Interviewer: The target is UDP-2,3-diacylglucosamine hydrolase from Moritella.

Target sequence: MTTLFISDLHLDERRPQVTELFLHFLVTEAREADALYILGDLFEFWSGDDISNPLNDSVQDGLKALTDSGVKCFLVKGNRDFLVSKRFAKRTGVTILGDYTAISLDGQKVLIAHGDTFCTLDEKYQAFRAAVNIPWRQKLFSCLPIFVREAIADKIRGHSQEGNQQKSMTIMDVTESEVVDKMQEYNCDILIHGHTHKPNIHDVQLTADKLGKRIVLGDWFDQGSVLIWRDGQYDLQQRAFLKDA

Starting minibinder: SKEEELRRLIKELYRLIAQVRAAQAAGDKSRARRLRKKIKRVLRKILKIFFGDAIEDIEEIVEAIMEALDQ

Here is the predicted structure of the unmutated complex.
Amino acid sequence: MTTLFISDLHLDERRPQVTELFLHFLVTEAREADALYILGDLFEFWSGDDISNPLNDSVQDGLKALTDSGVKCFLVKGNRDFLVSKRFAKRTGVTILGDYTAISLDGQKVLIAHGDTFCTLDEKYQAFRAAVNIPWRQKLFSCLPIFVREAIADKIRGHSQEGNQQKSMTIMDVTESEVVDKMQEYNCDILIHGHTHKPNIHDVQLTADKLGKRIVLGDWFDQGSVLIWRDGQYDLQQRAFLKDA
Amino acid sequence: SKEEELRRLIKELYRLIAQVRAAQAAGDKSRARRLRKKIKRVLRKILKIFFGDAIEDIEEIVEAIMEALDQ
Repeated sequence: MTTLFISDLHLDERRPQVTELFLHFLVTEAREADALYILGDLFEFWSGDDISNPLNDSVQDGLKALTDSGVKCFLVKGNRDFLVSKRFAKRTGVTILGDYTAISLDGQKVLIAHGDTFCTLDEKYQAFRAAVNIPWRQKLFSCLPIFVREAIADKIRGHSQEGNQQKSMTIMDVTESEVVDKMQEYNCDILIHGHTHKPNIHDVQLTADKLGKRIVLGDWFDQGSVLIWRDGQYDLQQRAFLKDA
Repeated sequence: SKEEELRRLIKELYRLIAQVRAAQAAGDKSRARRLRKKIKRVLRKILKIFFGDAIEDIEEIVEAIMEALDQ
């Protein structure tokens, strides 16, 4: 059984090389897997399930083709695409997961999350997150005129064109005690998450006598990044953009 | 409640957009200018409810929306 994990692609029409690599990934490597997990921030900003543009349509079509081929696809919402909802899921066949999900991989319990909830010292962000995840706010955003939502999205994406500048800025890392608490709450010795853009595999001291693992997914700003889980083993690999290959 | 306020603001936004487009079609520049000011105030309140302090440049977003309205 092969399971693939990706996150933090931040798909945007202004970086088409990322979309090209992702769509290629969906028809090649992902097609051969049993499951694909997208742990948030697939899009730089998702402004509503009812908005049609070449980027959104090609990605949704690619995901639908993948799920139609029999690959199970799951998505955890990130801090940029939290407005993804039921229409996206229906159109693509992707299952939208909650903030924390325990999954079984080759007999091992693995906790998956986007990772933003672990950054508990960022109190302003945590308050914002709590507010925007209120269902009535999300429903009412969808009631705004499409041109209003698109203008908001364009400005948010424009700020993210300064993404190289944001890469040089400090992204708040996870709070270790929150990581341990969640891994213990879900009885998982392995955590996979994204968000921090600091790909690595960390040892986690769960108890005095027990070590776990925290696997941080890479982003897709300079390359593709895929965690491959196969036969009880896992490996974090990079993929060159198609024009760079 | 914030939910009731947001619902009212969204309804007001739709009404004001229809009125400004009607004023523009009628060549009533004075009325269109007054309506655009009202739209900006409503948009600021809407954006504040949705994003609070998380959006740094509410005025830039309002101006982008107003540009899109003129299209």

Designer: Every structure and outcome here is a model's prediction, presumably a reasonable guess, and none is measured.

Interviewer: The first design changes the binder's lysine 2 to tyrosine and isoleucine 17 to tyrosine in helix 1, and isoleucine 65 to leucine in helix 3. Lys2 touches target Trp136, Ile17 meets Phe147, and Ile65 rests against Val148, Ala151 and Ile152. Is predicted binding better?

Designer: No, it's worse. Both tyrosines keep the old partners, but Leu65 loses target Ile152, and binder Ala64 leaves Lys155. Leucine branches farther from the backbone, which may fit less well.

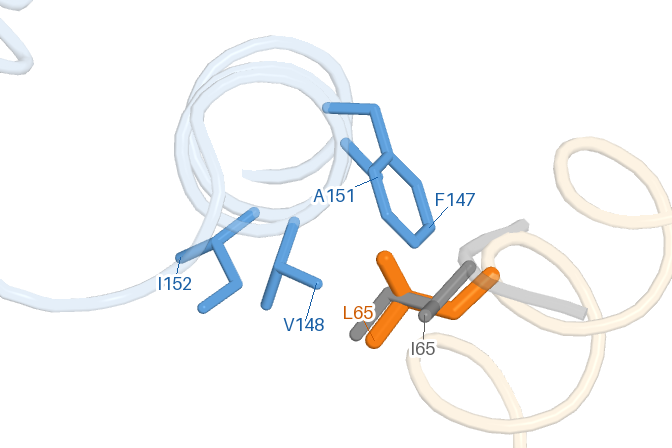
Isoleucine 65 to leucine near target Val148, Ala151 and Ile152, with the old side chain gray, the new one orange and target residues blue. Each close-up shows one of several predicted models, with close polar atoms joined by dashes; the discussion ignores those that don't recur across predictions.

Interviewer: Now isoleucine 65 to leucine comes with tyrosine 14 to phenylalanine. Tyr14, in helix 1, touches target Pro145 and hydrogen-bonds to the Cys143 backbone. How is the computed favourability of binding affected?

Designer: It goes down. Phe14 keeps Pro145 but lacks the hydroxyl for that bond, and Leu65 again misses Ile152. Either loss could outweigh a new hydrogen bond from binder Asp57 to target His159.

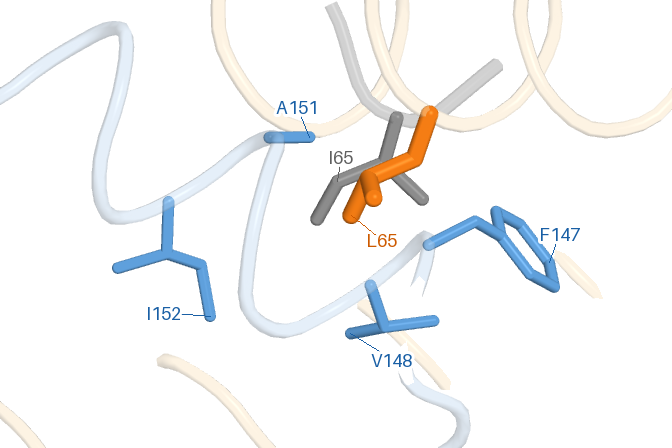
Isoleucine 65 to leucine beside target Phe147, Val148, Ala151 and Ile152.

Interviewer: Take glutamate 3 to phenylalanine, arginine 7 to glutamine and isoleucine 65 to tryptophan. In helix 1, Glu3 touches target Trp136 and Arg7 touches Leu140. True or false: predicted binding is weaker than the parent's, the best design so far.

Designer: True, far weaker, with no reliable placement on the target. Tryptophan may be too bulky for Ile65's spot, though the other mutations could contribute.

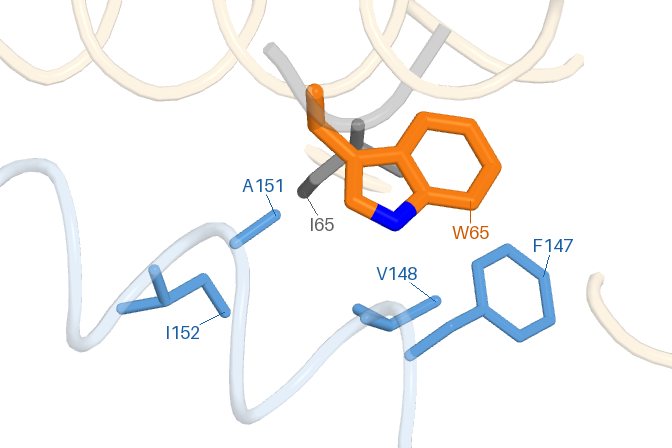
Isoleucine 65 to tryptophan near target Val148, Ala151 and Ile152.

Interviewer: Next come lysine 2 to glutamine, tyrosine 14 to histidine and phenylalanine 50 to leucine. Phe50, in helix 2, lies against target Arg137, Leu140, Phe141 and Leu144. Is modelled binding better?

Designer: Not better; about unchanged. Gln2 keeps Trp136, and His14 preserves both Pro145 and the Cys143 hydrogen bond. Leu50 retains only Arg137 and Phe141, while binder Ala68 gains Phe147. A smaller hydrophobic residue seems tolerable at 50.

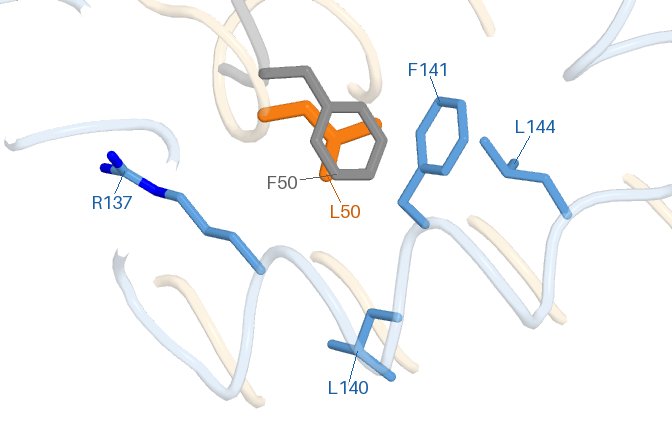
Phenylalanine 50 to leucine among target Arg137, Leu140, Phe141 and Leu144.

Interviewer: Consider leucine 47 to methionine, phenylalanine 50 to lysine and glutamate 60 to aspartate. Leu47, in helix 2, meets target Ile152; Glu60, in helix 3, grazes Lys155 and His159. What happens to predicted favourability?

Designer: It falls. Met47 keeps Ile152, and Asp60 brushes Lys155. Lys50 hydrogen-bonds with target Arg137 but gives up Leu140 and Leu144. Leucine loses those too, so the likelier trouble is a positive charge beside an arginine in oily surroundings.

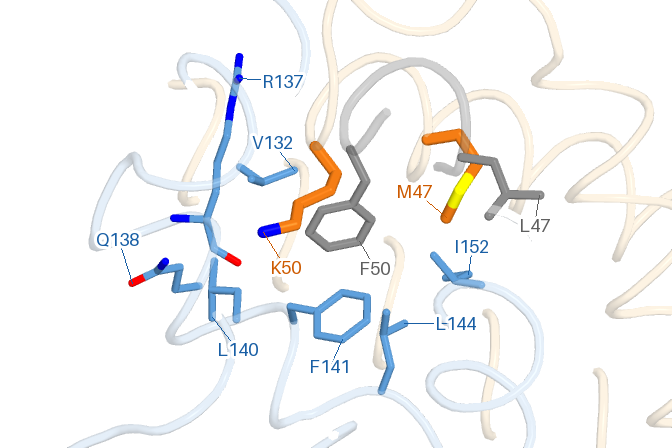
Phenylalanine 50 to lysine and leucine 47 to methionine near target Arg137, Phe141 and Ile152.

Interviewer: Then isoleucine 17 to arginine, glutamate 60 to glutamine and leucine 69 to asparagine. Leu69, in helix 3, shares target Phe147 with Ile17. True or false: expected binding is weaker than the parent's.

Designer: False; it's roughly equal. Arg17 and Asn69 both still meet Phe147, and Gln60 skims Lys155. This edge is probably exposed enough to accept polar residues.

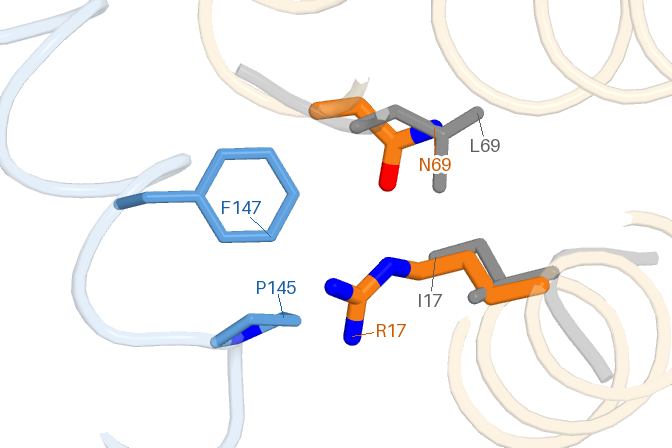
Isoleucine 17 to arginine and leucine 69 to asparagine near target Pro145 and Phe147.

Interviewer: How about glutamate 3 to valine, leucine 13 to arginine and isoleucine 61 to leucine? Leu13, in helix 1, touches target Pro145; Ile61, in helix 3, contacts Ile152 and Lys155. Is predicted binding better?

Designer: No, it's much worse, and the binder finds no dependable position. Burying arginine's charge near Pro145 is a plausible cause, but no contacts are available to confirm it.

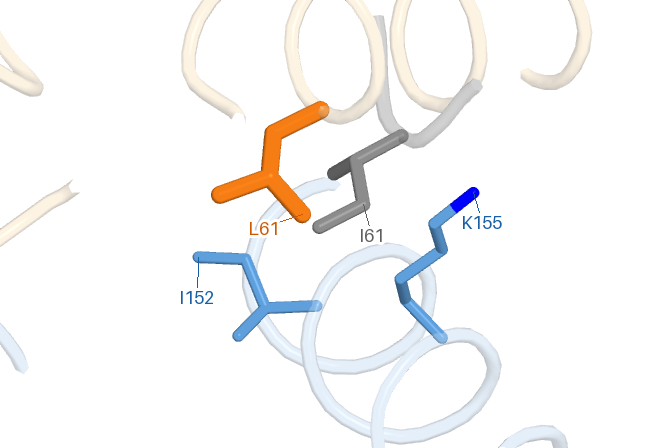
Isoleucine 61 to leucine beside target Ile152 and Lys155.

Interviewer: Next are arginine 21 to methionine and phenylalanine 50 to tyrosine. Arg21, in helix 1, only brushes target Phe147. How does computed favourability respond?

Designer: It is essentially unaffected. Met21 has no lasting contact. Tyr50 loses Leu140 and Leu144 but stays against Arg137 and Phe141 and hydrogen-bonds to their backbones, perhaps an even trade.

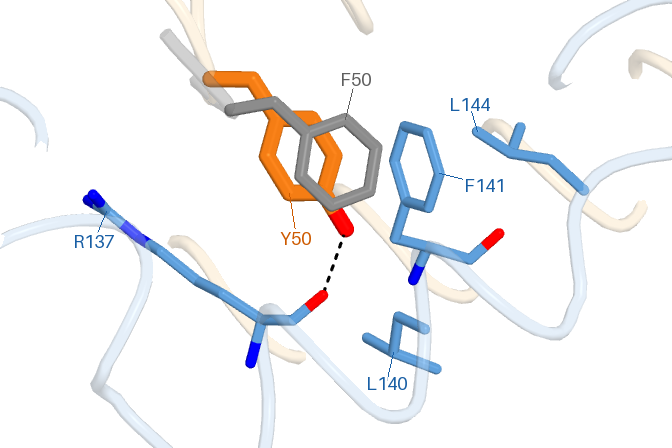
Phenylalanine 50 to tyrosine among target Arg137, Leu140, Phe141 and Leu144.

Interviewer: Now leucine 13 to tyrosine, at target Pro145, and alanine 68 to glycine, in helix 3 at the fringe of Phe147. True or false: modelled binding is weaker than the parent's.

Designer: True. Tyr13 adds target Val148, but binder Ile10 loses Leu144, Ile17 loses Phe147, and Lys2 nears the like-charged Arg137. The ring may displace helix 1, and glycine may loosen helix 3.

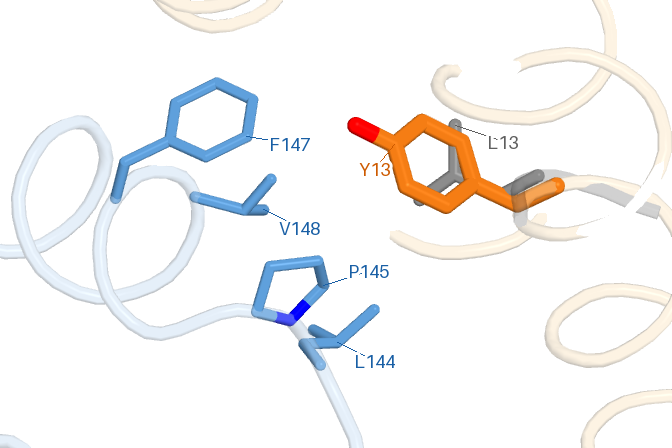
Leucine 13 to tyrosine near target Leu144, Pro145, Phe147 and Val148.

Interviewer: Take leucine 13 to lysine with isoleucine 65 to valine, where the parent touches target Pro145 and the patch around Ile152. Is predicted binding better?

Designer: No, worse. Lys13 trades Pro145 for Val148, and the shorter Val65 misses Ile152. Binder Phe50 also shifts from Leu140 and Leu144 to Val132, suggesting a disturbed hydrophobic fit.

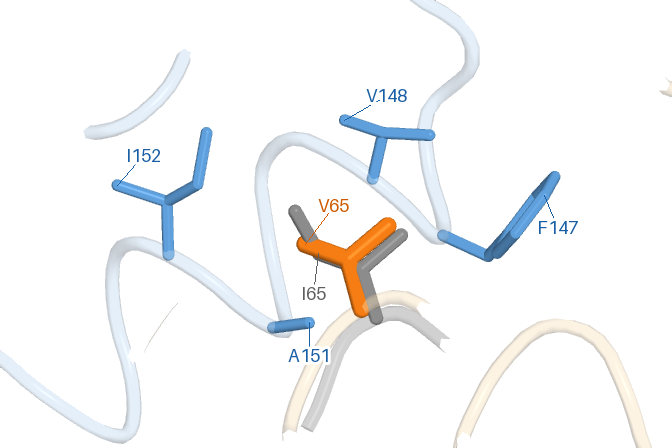
Isoleucine 65 to valine near target Val148, Ala151 and Ile152.

Interviewer: Then leucine 13 to tryptophan, arginine 21 to tryptophan and isoleucine 46 to lysine. Ile46, in helix 2, rests on target Leu144. What becomes of expected favourability?

Designer: It drops sharply, leaving no trustworthy bound arrangement. Crowding at 13 or a charge against Leu144 could each be responsible.

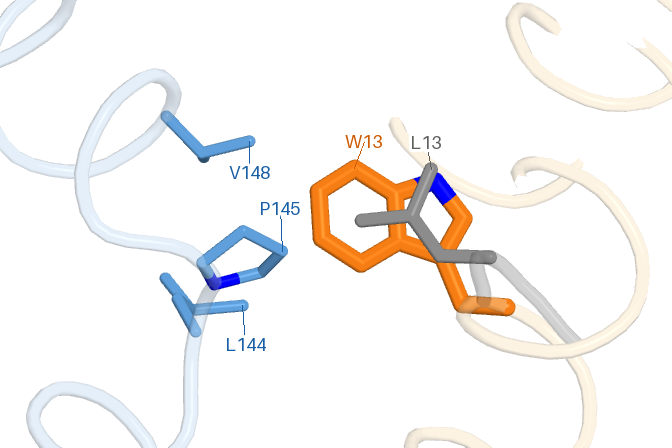
Leucine 13 to tryptophan near target Leu144, Pro145 and Val148.

Interviewer: Consider alanine 18 to arginine and phenylalanine 51 to tyrosine. Ala18, in helix 1, has no regular target partner; Phe51, in helix 2, touches target Phe128 and Ile152. True or false: predicted binding is weaker than the parent's.

Designer: False; it's tighter, so this becomes the parent. Arg18 makes no stable contact, and Tyr51 keeps Phe128 but loses Ile152. The contacts don't explain the gain, and neither mutation can claim it alone.

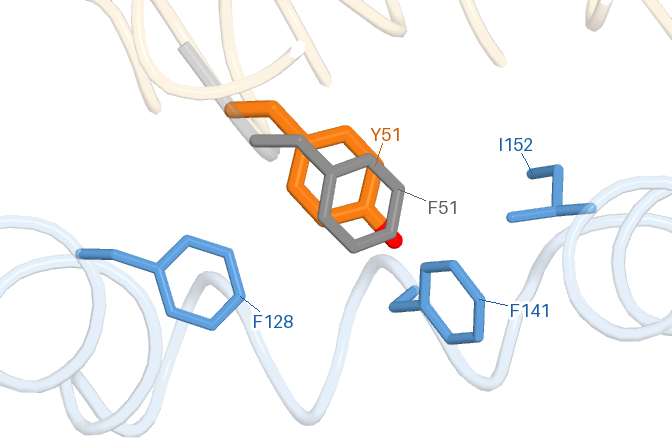
Phenylalanine 51 to tyrosine near target Phe128, Phe141 and Ile152.

Interviewer: On that parent come glutamate 3 to tryptophan, arginine 7 to tryptophan and isoleucine 61 to aspartate. Glu3 touches target Trp136, Arg7 touches Leu140 near the like-charged Lys139, and Ile61 meets Ile152 and Lys155. Is computed binding better?

Designer: No, about the same. Trp3 adds Leu140, and Trp7 keeps it without the repulsion. Asp61 still touches Ile152 and forms a salt bridge with Lys155, but binder Glu60 loses its own, so the exchange may cancel.

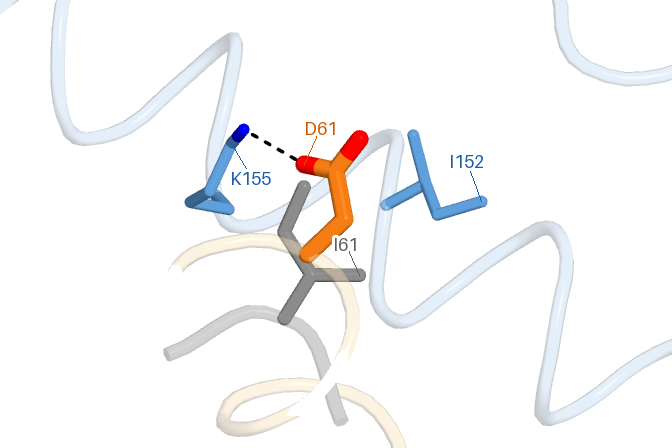
Isoleucine 61 to aspartate beside target Ile152 and Lys155.

Interviewer: Now glutamate 3 to tryptophan, leucine 13 to tyrosine and phenylalanine 50 to threonine, facing target Trp136, Pro145 and the Phe141 patch respectively. How is predicted favourability affected?

Designer: It falls steeply, and no credible complex emerges. Trp3 is tolerated in the previous design, so I suspect Tyr13's bulk, a threonine too small and polar for 50, or both.

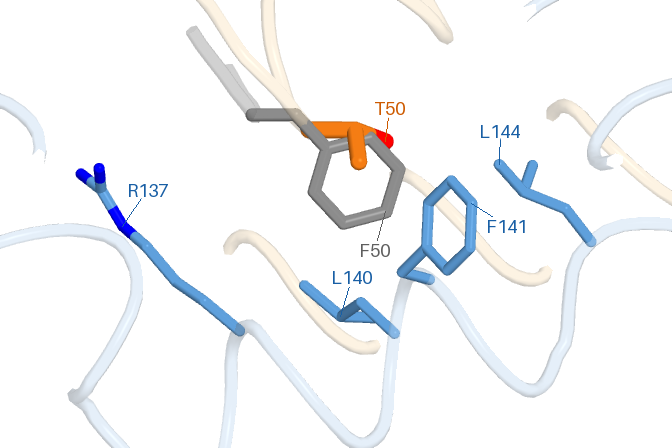
Phenylalanine 50 to threonine among target Arg137, Leu140, Phe141 and Leu144.

Interviewer: Take serine 30 to arginine and glutamate 56 to aspartate. Ser30, in helix 2, has no steady partner; Glu56, in the following loop, grazes target Lys124. True or false: modelled binding is weaker than the parent's.

Designer: False; it's about equal. Arg30 finds no partner either. Asp56 forms a salt bridge with Lys124, but surrounding water probably limits its value.

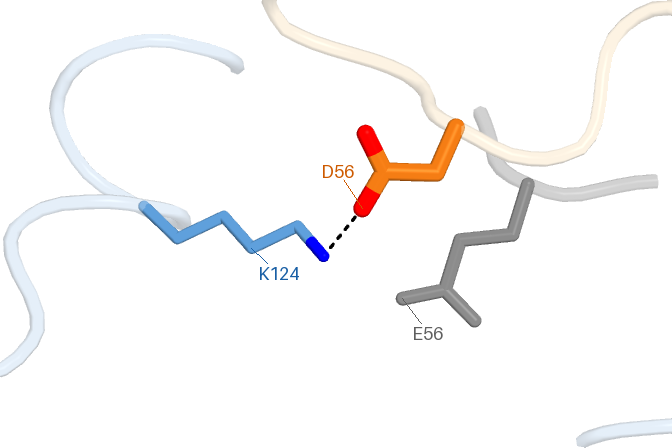
Glutamate 56 to aspartate beside target Lys124.

Interviewer: Next are phenylalanine 50 to leucine, glutamate 56 to aspartate and aspartate 57 to phenylalanine. Asp57, also in that loop, hydrogen-bonds to target His159. Is predicted binding better?

Designer: Better, yes, and all three are kept. Leu50 holds Arg137 and Phe141, while Asp56 only skims Lys124. Phe57 spreads across target Lys155, Ile156 and His159, and binder Ile55 gains Phe128, although Glu60 loses its salt bridge and Ile65 loses Ile152. The first two mutations appear in earlier neutral designs, so nonpolar burial by Phe57 is the likeliest reason, though it is never tested alone.

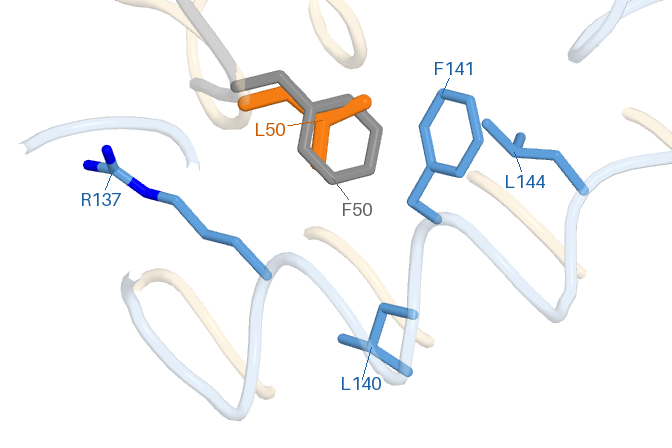
Phenylalanine 50 to leucine among target Arg137, Leu140, Phe141 and Leu144.

Interviewer: Which design is best overall?

Designer: That last one, predicted to bind better than the start. It carries Arg18, Leu50, Tyr51, Asp56 and Phe57.

Final sequence: SKEEELRRLIKELYRLIRQVRAAQAAGDKSRARRLRKKIKRVLRKILKILYGDAIDFIEEIVEAIMEALDQ

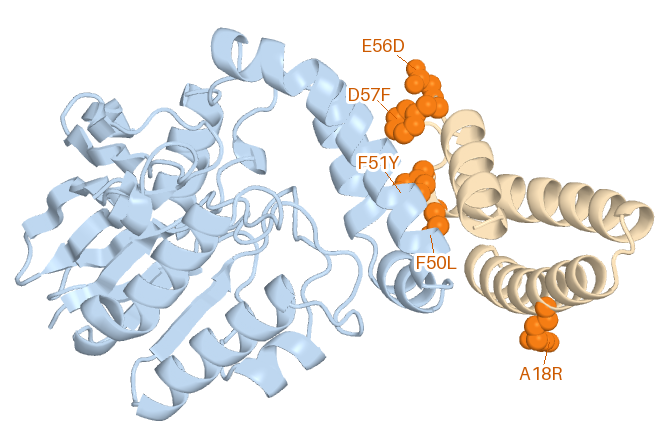
The final complex, with the target pale blue, the binder pale orange and side chains that differ from the start as orange spheres.

Interviewer: What does this target want from a binder?

Designer: The predictions favor a broad, mostly hydrophobic face. Binder Leu6, Ile10, Leu13 and Ile46 cover target Trp136, Leu140, Leu144 and Pro145, while tyrosine or histidine at 14 bonds to the Cys143 backbone. Position 50 accepts leucine, phenylalanine or tyrosine against Arg137 and Phe141. In the best design, Tyr51 reaches target Phe128, Val132, Ile152 and Ile156, and Phe57 extends that aromatic cover to His159.

They also favor keeping Leu13 and Ile65, since every design replacing either fares worse, though always with other mutations present. Avoid bulk or charge at 13, lysine or threonine at 50, and probably charge at 46. Positions 17 and 69 tolerate polar residues, and new salt bridges to target Lys124 or Lys155 bring no clear predicted gain.